The target is a bacterial adenine-specific methyltransferase of the EcoRI family.

Target sequence: MSETAKNPRIYLSVDLFNAGGNGYIFTKEGAREMKHTPPNYNGGFEETESLRILNEEADIVCTNPPFSRAIEYWQILIQSKKKFIILSNVTLPISTACIPYFAQNEVRPGFHSVYWYLNPKRQLVRAAGHFFTNFPIKNRANISRLKLVPLEDIPDSYKRFDDSGVLLVDHSYIPTNYDLPFAVSTNPILNGVLECGYKIAQLTQYIPYIKGKKKFTRVLIQRV

The binder is a 63-residue minibinder with two helices joined by a long loop.

Starting sequence: MSKKELEEAKKGAEKAADLLKKRGIKNPIVPIIKPELYENVNDDDLIKDLIRIFEGISSIDEA

Modelled complex:
Amino acid sequence: MSETAKNPRIYLSVDLFNAGGNGYIFTKEGAREMKHTPPNYNGGFEETESLRILNEEADIVCTNPPFSRAIEYWQILIQSKKKFIILSNVTLPISTACIPYFAQNEVRPGFHSVYWYLNPKRQLVRAAGHFFTNFPIKNRANISRLKLVPLEDIPDSYKRFDDSGVLLVDHSYIPTNYDLPFAVSTNPILNGVLECGYKIAQLTQYIPYIKGKKKFTRVLIQRV
Amino acid sequence: MSKKELEEAKKGAEKAADLLKKRGIKNPIVPIIKPELYENVNDDDLIKDLIRIFEGISSIDEA
Repeated sequence: MSETAKNPRIYLSVDLFNAGGNGYIFTKEGAREMKHTPPNYNGGFEETESLRILNEEADIVCTNPPFSRAIEYWQILIQSKKKFIILSNVTLPISTACIPYFAQNEVRPGFHSVYWYLNPKRQLVRAAGHFFTNFPIKNRANISRLKLVPLEDIPDSYKRFDDSGVLLVDHSYIPTNYDLPFAVSTNPILNGVLECGYKIAQLTQYIPYIKGKKKFTRVLIQRV
Repeated sequence: MSKKELEEAKKGAEKAADLLKKRGIKNPIVPIIKPELYENVNDDDLIKDLIRIFEGISSIDEA
């Protein structure tokens, strides 16, 4: 086993713990600020120094990027082949930009959604986030939030057919006896439905219409 | 989360922010999470501790 696997250097990016300034390396001995602060460095992942840290110093990356830039950060982290834990907005699993990462098992949800953050001024701020990772998941703690039942057992208020004939299901209900693609919100993905014998059925987001009215964005999944 | 549960979680997050500042992190932003929920992402205890630290929970007390 390599020396780094025994004592990994963990890059805590600036956006997670220190809005502005340098990123941090954390080991078993504690956190230290990065030793370089180039002129005009803003701490963003796109900066040459941040990419150098990612490539040359980090074994694992932990970050909470601004949700508006999450897709950029995901691209960089996935391309780097580094292990990561990233806190990002709950909607990424149903966005066209990120659906392929889930379909190819390059990213998977962690167990926790986060709806509140303590900012540096000790004020509570609200944002709907979830942890995502490329670490293996062995014992998914939130799997019980899925409601795997026959279609006839799903309450009528939580199942509908849209104008295209696609089944929409809500409240993490999953119809165990339904073999066609069906549309779900982000919550079944966050709760591990892709680990329960279901696959992404379409690599782009799905926008349903009912009686000509646009409904909230979903993703299509299907039994494997 | 109830208002009471959120205030209790805030107290935990404030302790985590204090510990991060003590270790030299100047302006911590701490996610508010329920401390009883742990992830088993692998068998490595360090990775479990990193998830707790990333989530802003008590494993920093031991570092």

The site is built largely from strands and their adjoining loops. The binder's first helix lies against target W116, L118 and L124, and its loop forms backbone hydrogen bonds with W116 and L118. Its second helix meets a hydrophobic patch around target C62, I85 and F131.

All structures are computed, as is every judgment that binding strengthens, weakens or holds; nothing is measured. Each trial is compared with the best design so far, called the template.

## Trial 1: L37V/E39K

In the binder's loop, L37 rests on target H112, while E39 has no lasting partner. The predicted effect is neutral, and the template stays. Neither new residue holds a target contact, which suggests that the leucine contributes little.

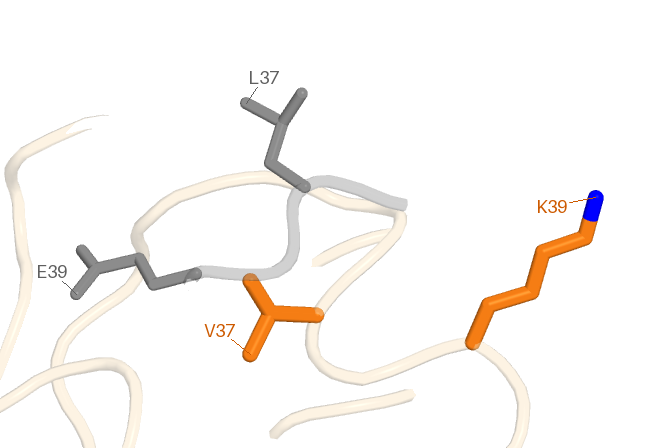
L37V/E39K, with old side chains gray and new ones orange; target residues, blue in close-ups, are too distant to draw here. Here and below, any dashes link polar atoms that lie close in one sampled model; the text goes by what most predictions agree on, which may be fewer bonds.

## Trial 2: A17W/I53V

Binder A17, in the first helix, grazes target L118 and R122; I53, in the second, makes no steady contact. The prediction is essentially unchanged, so neither replacement is kept. The tryptophan covers target L118, P120 and R122 and hydrogen-bonds to the N119 backbone. However, the pose shifts and binder L6 leaves target L124, possibly offsetting the gain.

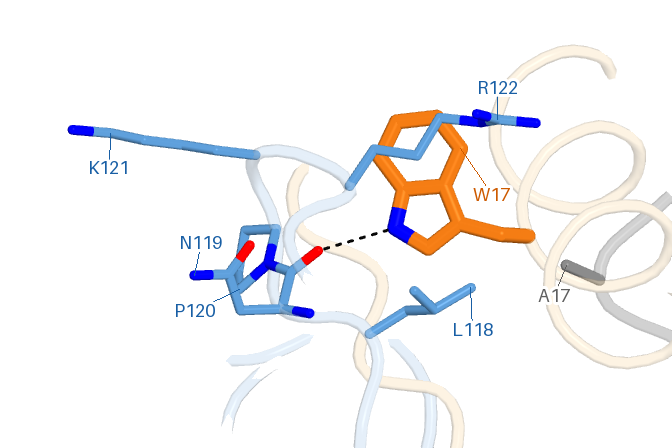
A17W beside target L118, N119, P120 and R122.

## Trial 3: N27M/E39F

Both replacements fall in the binder's loop, where N27 lies against target P120 and E39 is unengaged. The predicted effect is strongly negative, and the pair is dropped. Neither new side chain settles on the target, while binder L20 loses target F17 and binder P31 loses target V114. The added hydrophobic groups may disturb the loop without finding anywhere to bury themselves.

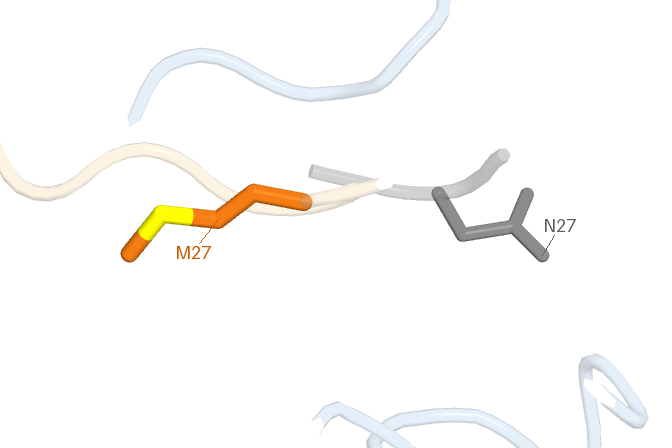
N27M, with the old binder overlaid on the new pose.

## Trial 4: E55L/A63L

Binder E55, in the second helix, hydrogen-bonds to target H112, and the terminal A63 has no stable contact. Here the predicted effect is positive, and the variant becomes the template. L55 nestles against target I85, T133 and F135 and forms a backbone hydrogen bond with F111, while binder L63 reaches target F135 and P136. Leucine plausibly suits this mostly nonpolar surface, though the two contributions cannot be separated here.

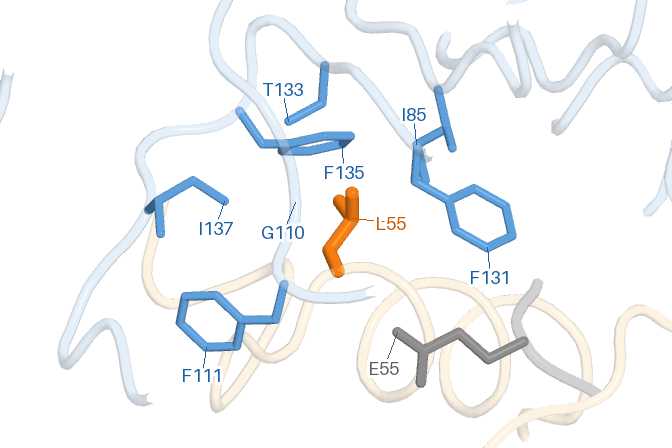
E55L among target I85, F111, T133 and F135.

## Trial 5: A13K/L55S

Binder A13, in the first helix, touches target L118, and binder L55 sits against target I85, T133 and F135. The pair has a strongly negative predicted effect and is set aside. No reliable pose emerges, so the cause is uncertain. Lysine may crowd a close nonpolar contact, and serine is probably too small and polar to stand in for leucine.

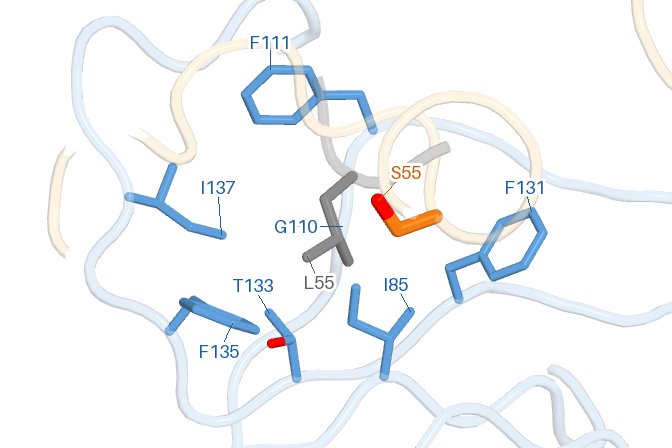
L55S with target I85, F111, T133 and F135.

## Trial 6: I25N/L63Y

The binder's loop residue I25 contacts target N18, Y24, F26 and A31; its L63 contacts target F135 and P136. The predicted effect is negative, leaving the template in place. N25 only brushes target F17 and N18, while the tyrosine meets target I60 and F135. The pose shifts, and binder R23 loses its hold on target F26, K28 and A31. A polar amide may fit poorly beside the aromatic rings, although the tyrosine could share the blame.

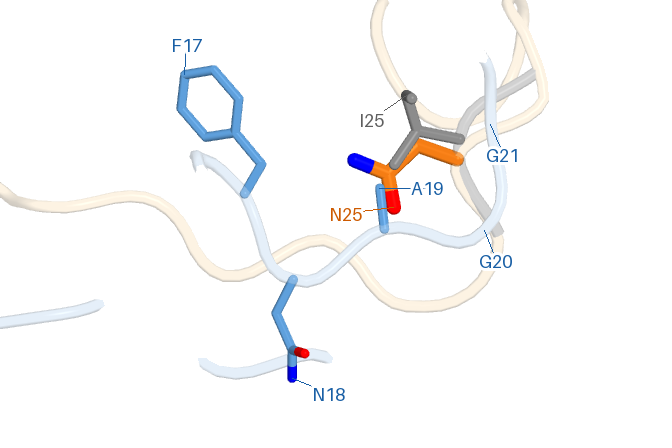
I25N near target F17, N18 and A19.

## Trial 7: I33V/F54M

Binder I33, in the loop, skims target H112. Binder F54, in the second helix, touches target F17 and F131 in this template. The predicted effect is positive, and both replacements carry forward. V33 now rests on target H112, and the methionine contacts target L16, F17, C62, I85 and F131. Its flexible chain may follow this pocket better than a rigid ring, but the valine may also help.

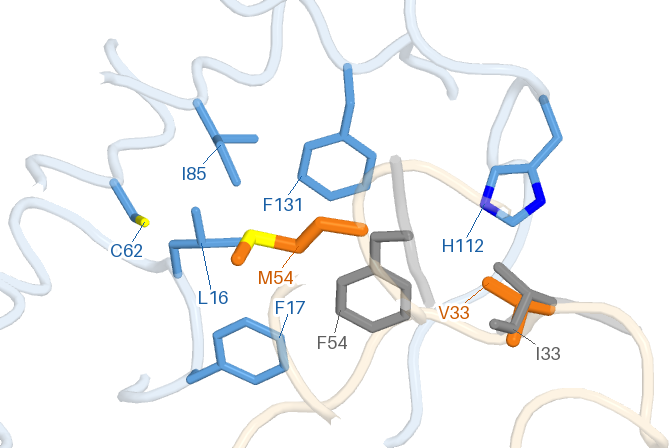
I33V/F54M with target L16, F17, C62, I85, H112 and F131.

## Trial 8: A13I/G24V

Binder A13 faces target L118, and G24, in the binder's loop, lightly touches target Y24 and A31. With a strongly negative predicted effect, the variant is discarded. It cannot be placed confidently on the target. Either branched side chain could be responsible: position 13 may lack room, and the loop may need backbone angles that favor glycine.

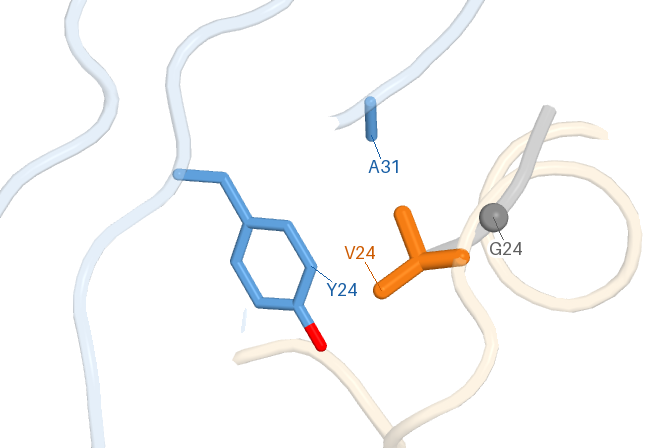
G24V, overlaid on the template's pose, beside target Y24 and A31.

## Trial 9: P31L/M54Y

The binder's loop residue P31 sits against target F17, V114, Y117 and F131, and its M54 occupies the neighboring pocket. The predicted effect is negative, so both originals stay. The leucine retains only target Y117 and F131, and the tyrosine only F131. Proline's rigidity may help shape the loop, while a bulky ring with a hydroxyl probably fits the pocket less well.

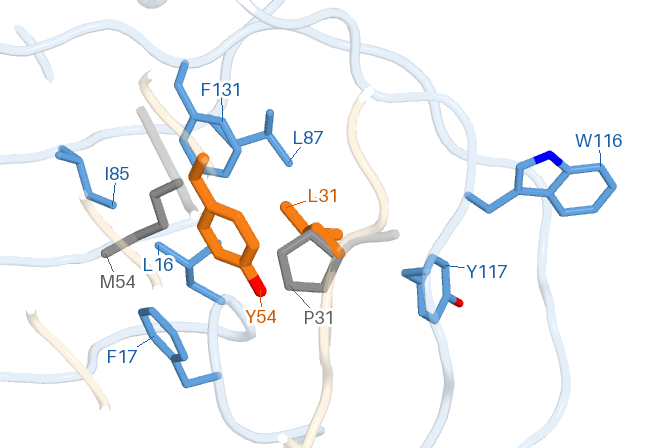
P31L/M54Y with target L16, F17, I85, Y117 and F131.

## Trial 10: D18Q/V30E

Binder D18, in the first helix, forms a salt bridge with target R122, and binder V30 pairs its loop backbone with target L118. Together the replacements have a strongly negative predicted effect and are not adopted. There is no dependable pose to inspect. Glutamine removes the charge needed for the bridge, and glutamate may support an extended backbone less well than valine.

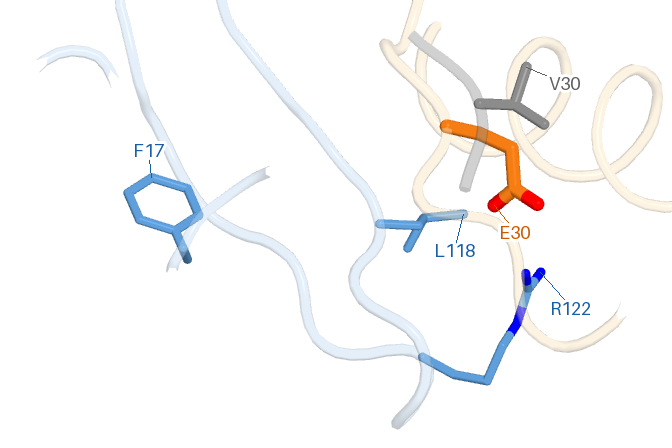
V30E near target F17, L118 and R122.

## Trial 11: R23Q/L55E

Binder R23, at the end of the first helix, lies on target F26 and G30 and hydrogen-bonds to the backbone of T27, K28 and A31. Binder L55 engages target I85, T133 and F111. The predicted effect is strongly negative, and the template stands. The glutamine keeps only target F26, and the glutamate merely grazes target H112 and F131. Lost hydrogen bonds and lost hydrophobic burial probably both matter.

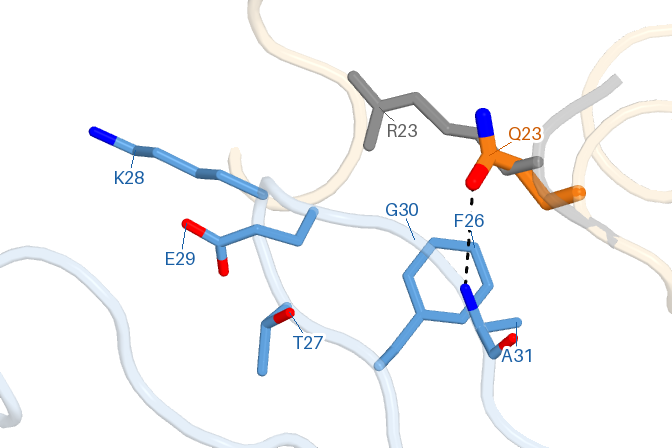
R23Q beside target F26 through A31.

## Trial 12: I25R/N27H

Binder I25 lies among target N18, Y24, F26 and A31. Binder N27 touches target A19 and P120, with a backbone hydrogen bond to A19. This pair is rejected, its predicted effect being strongly negative. The histidine preserves the asparagine's contacts, but the arginine leaves target F26 and A31 and bonds to the N22 backbone. The pose shifts, and binder R23 loses target F26, T27 and K28. The resemblance to trial 6 suggests that position 25 needs a nonpolar side chain.

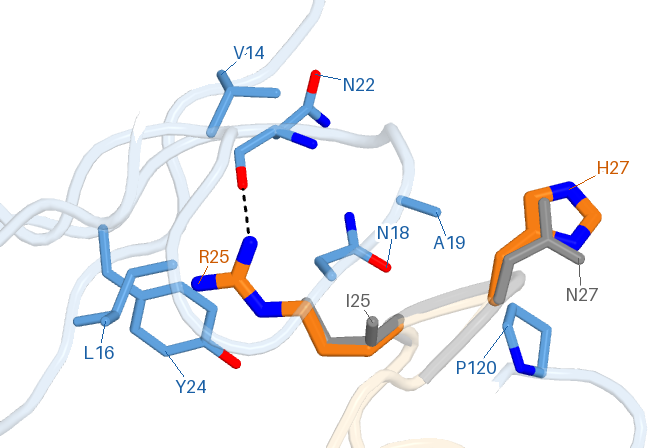
I25R/N27H with target N18, A19, N22, Y24 and P120.

## Trial 13: R23K/I29T

Binder R23 grips the target segment from F26 to A31. The binder's loop residue I29 contacts target F17, N18, A19 and Y117. The predicted effect is neutral, and the template is retained. Lysine keeps the arginine's contacts except the bond to target T27, so a long, positive side chain may suffice. Threonine gives up some packing but adds hydrogen bonds to the backbone of target F17 and N18, apparently a fair trade.

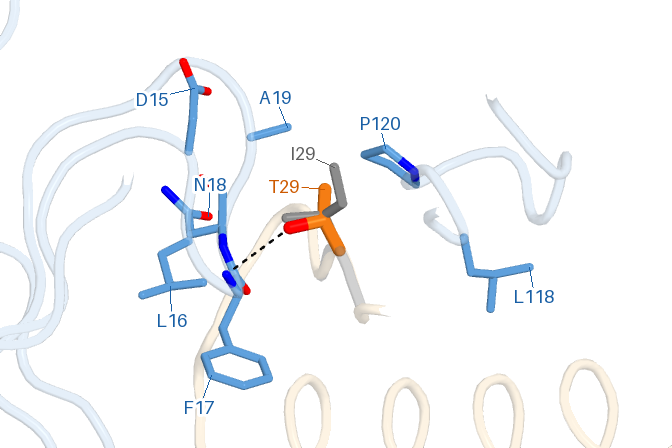
I29T near target F17, N18, A19 and P120.

## Trial 14: L6E/G24L

Binder L6, early in the first helix, covers target W116 and L124; binder G24 just reaches target Y24 and A31. A strongly negative predicted effect rules the pair out. The glutamate has no lasting contact, as might be expected for a charge facing nonpolar groups. The new leucine engages target Y24, but binder R23 loses target F26, T27 and K28, so bulk at position 24 may displace its neighbor.

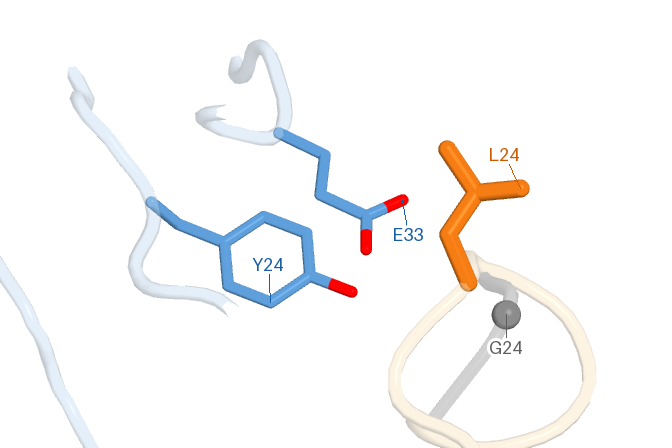
G24L beside target Y24 and E33.

## Trial 15: I25V/M54L

Binder I25 touches target N18, Y24, F26 and A31, while binder M54 touches target L16, F17, C62, I85 and F131. The predicted effect is negative, and neither replacement is kept. The valine no longer reaches target A31, and the leucine misses target L16. Both remain hydrophobic, so reach and shape seem to matter at one or both positions.

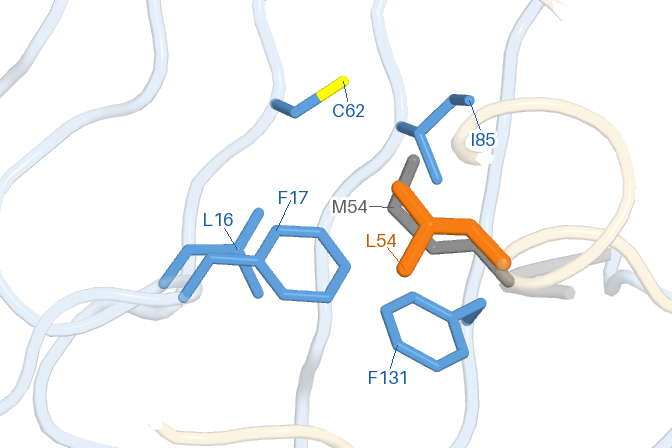
M54L among target L16, F17, C62, I85 and F131.

## Trial 16: A16V/E62D

Binder A16, in the first helix, has no steady partner, and binder E62, in the tail, pairs its backbone with target K138. The predicted effect is positive, and both replacements are kept. The valine stays off the target, and the aspartate keeps the same bond, so their own contacts do not explain the gain. Elsewhere, binder L20 picks up target F26 and binder I47 picks up target P8, perhaps through subtle repacking.

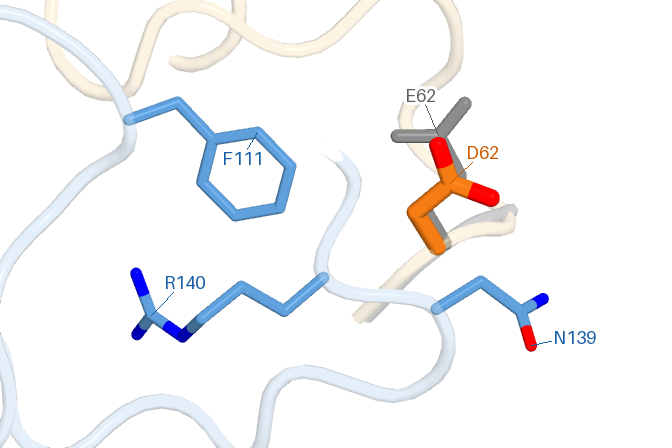
E62D near target F111, N139 and R140.

## The best design and what the target wants

The best design carries A16V/I33V/F54M/E55L/E62D/A63L. Its modelled interface is confident, and the predicted effect relative to the start is strongly positive.

Final sequence: MSKKELEEAKKGAEKVADLLKKRGIKNPIVPIVKPELYENVNDDDLIKDLIRIMLGISSIDDL

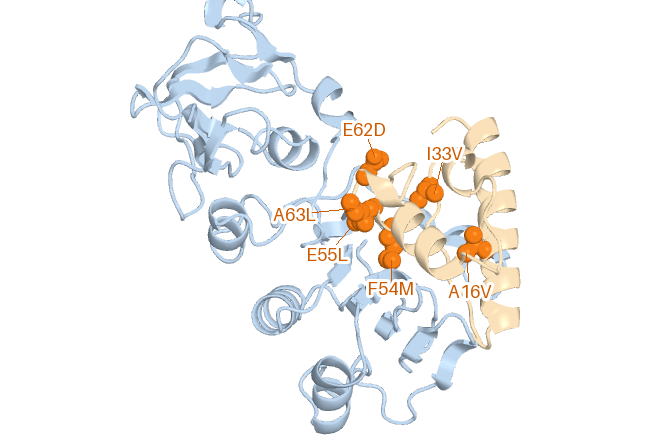
The final complex, with the target pale blue, the binder pale orange and side chains that differ from the start as orange spheres.

Because replacements come in pairs, preferences at single positions are inferences. In the binder's second helix and tail, the predictions favor nonpolar side chains: methionine at 54 for the pocket around target C62 and F131, leucine at 55 against target I85 and T133, and leucine at 63 by target F135.

Entering the binder's loop, they favor arginine or lysine at 23 to bond with the target backbone, glycine at 24, and isoleucine at 25 against target Y24 and F26. Further along, they favor keeping N27 and the V30, P31 and I32 stretch that runs beside target W116 to L118, while position 29 appears to tolerate threonine. In the first helix, they support leucine at 6, a small residue at 13 and an acid at 18 opposite target R122.

The predictions argue against polar or charged residues at binder positions 6, 25 and 55, added bulk at 13 or 24, and tyrosine or leucine in place of methionine at 54.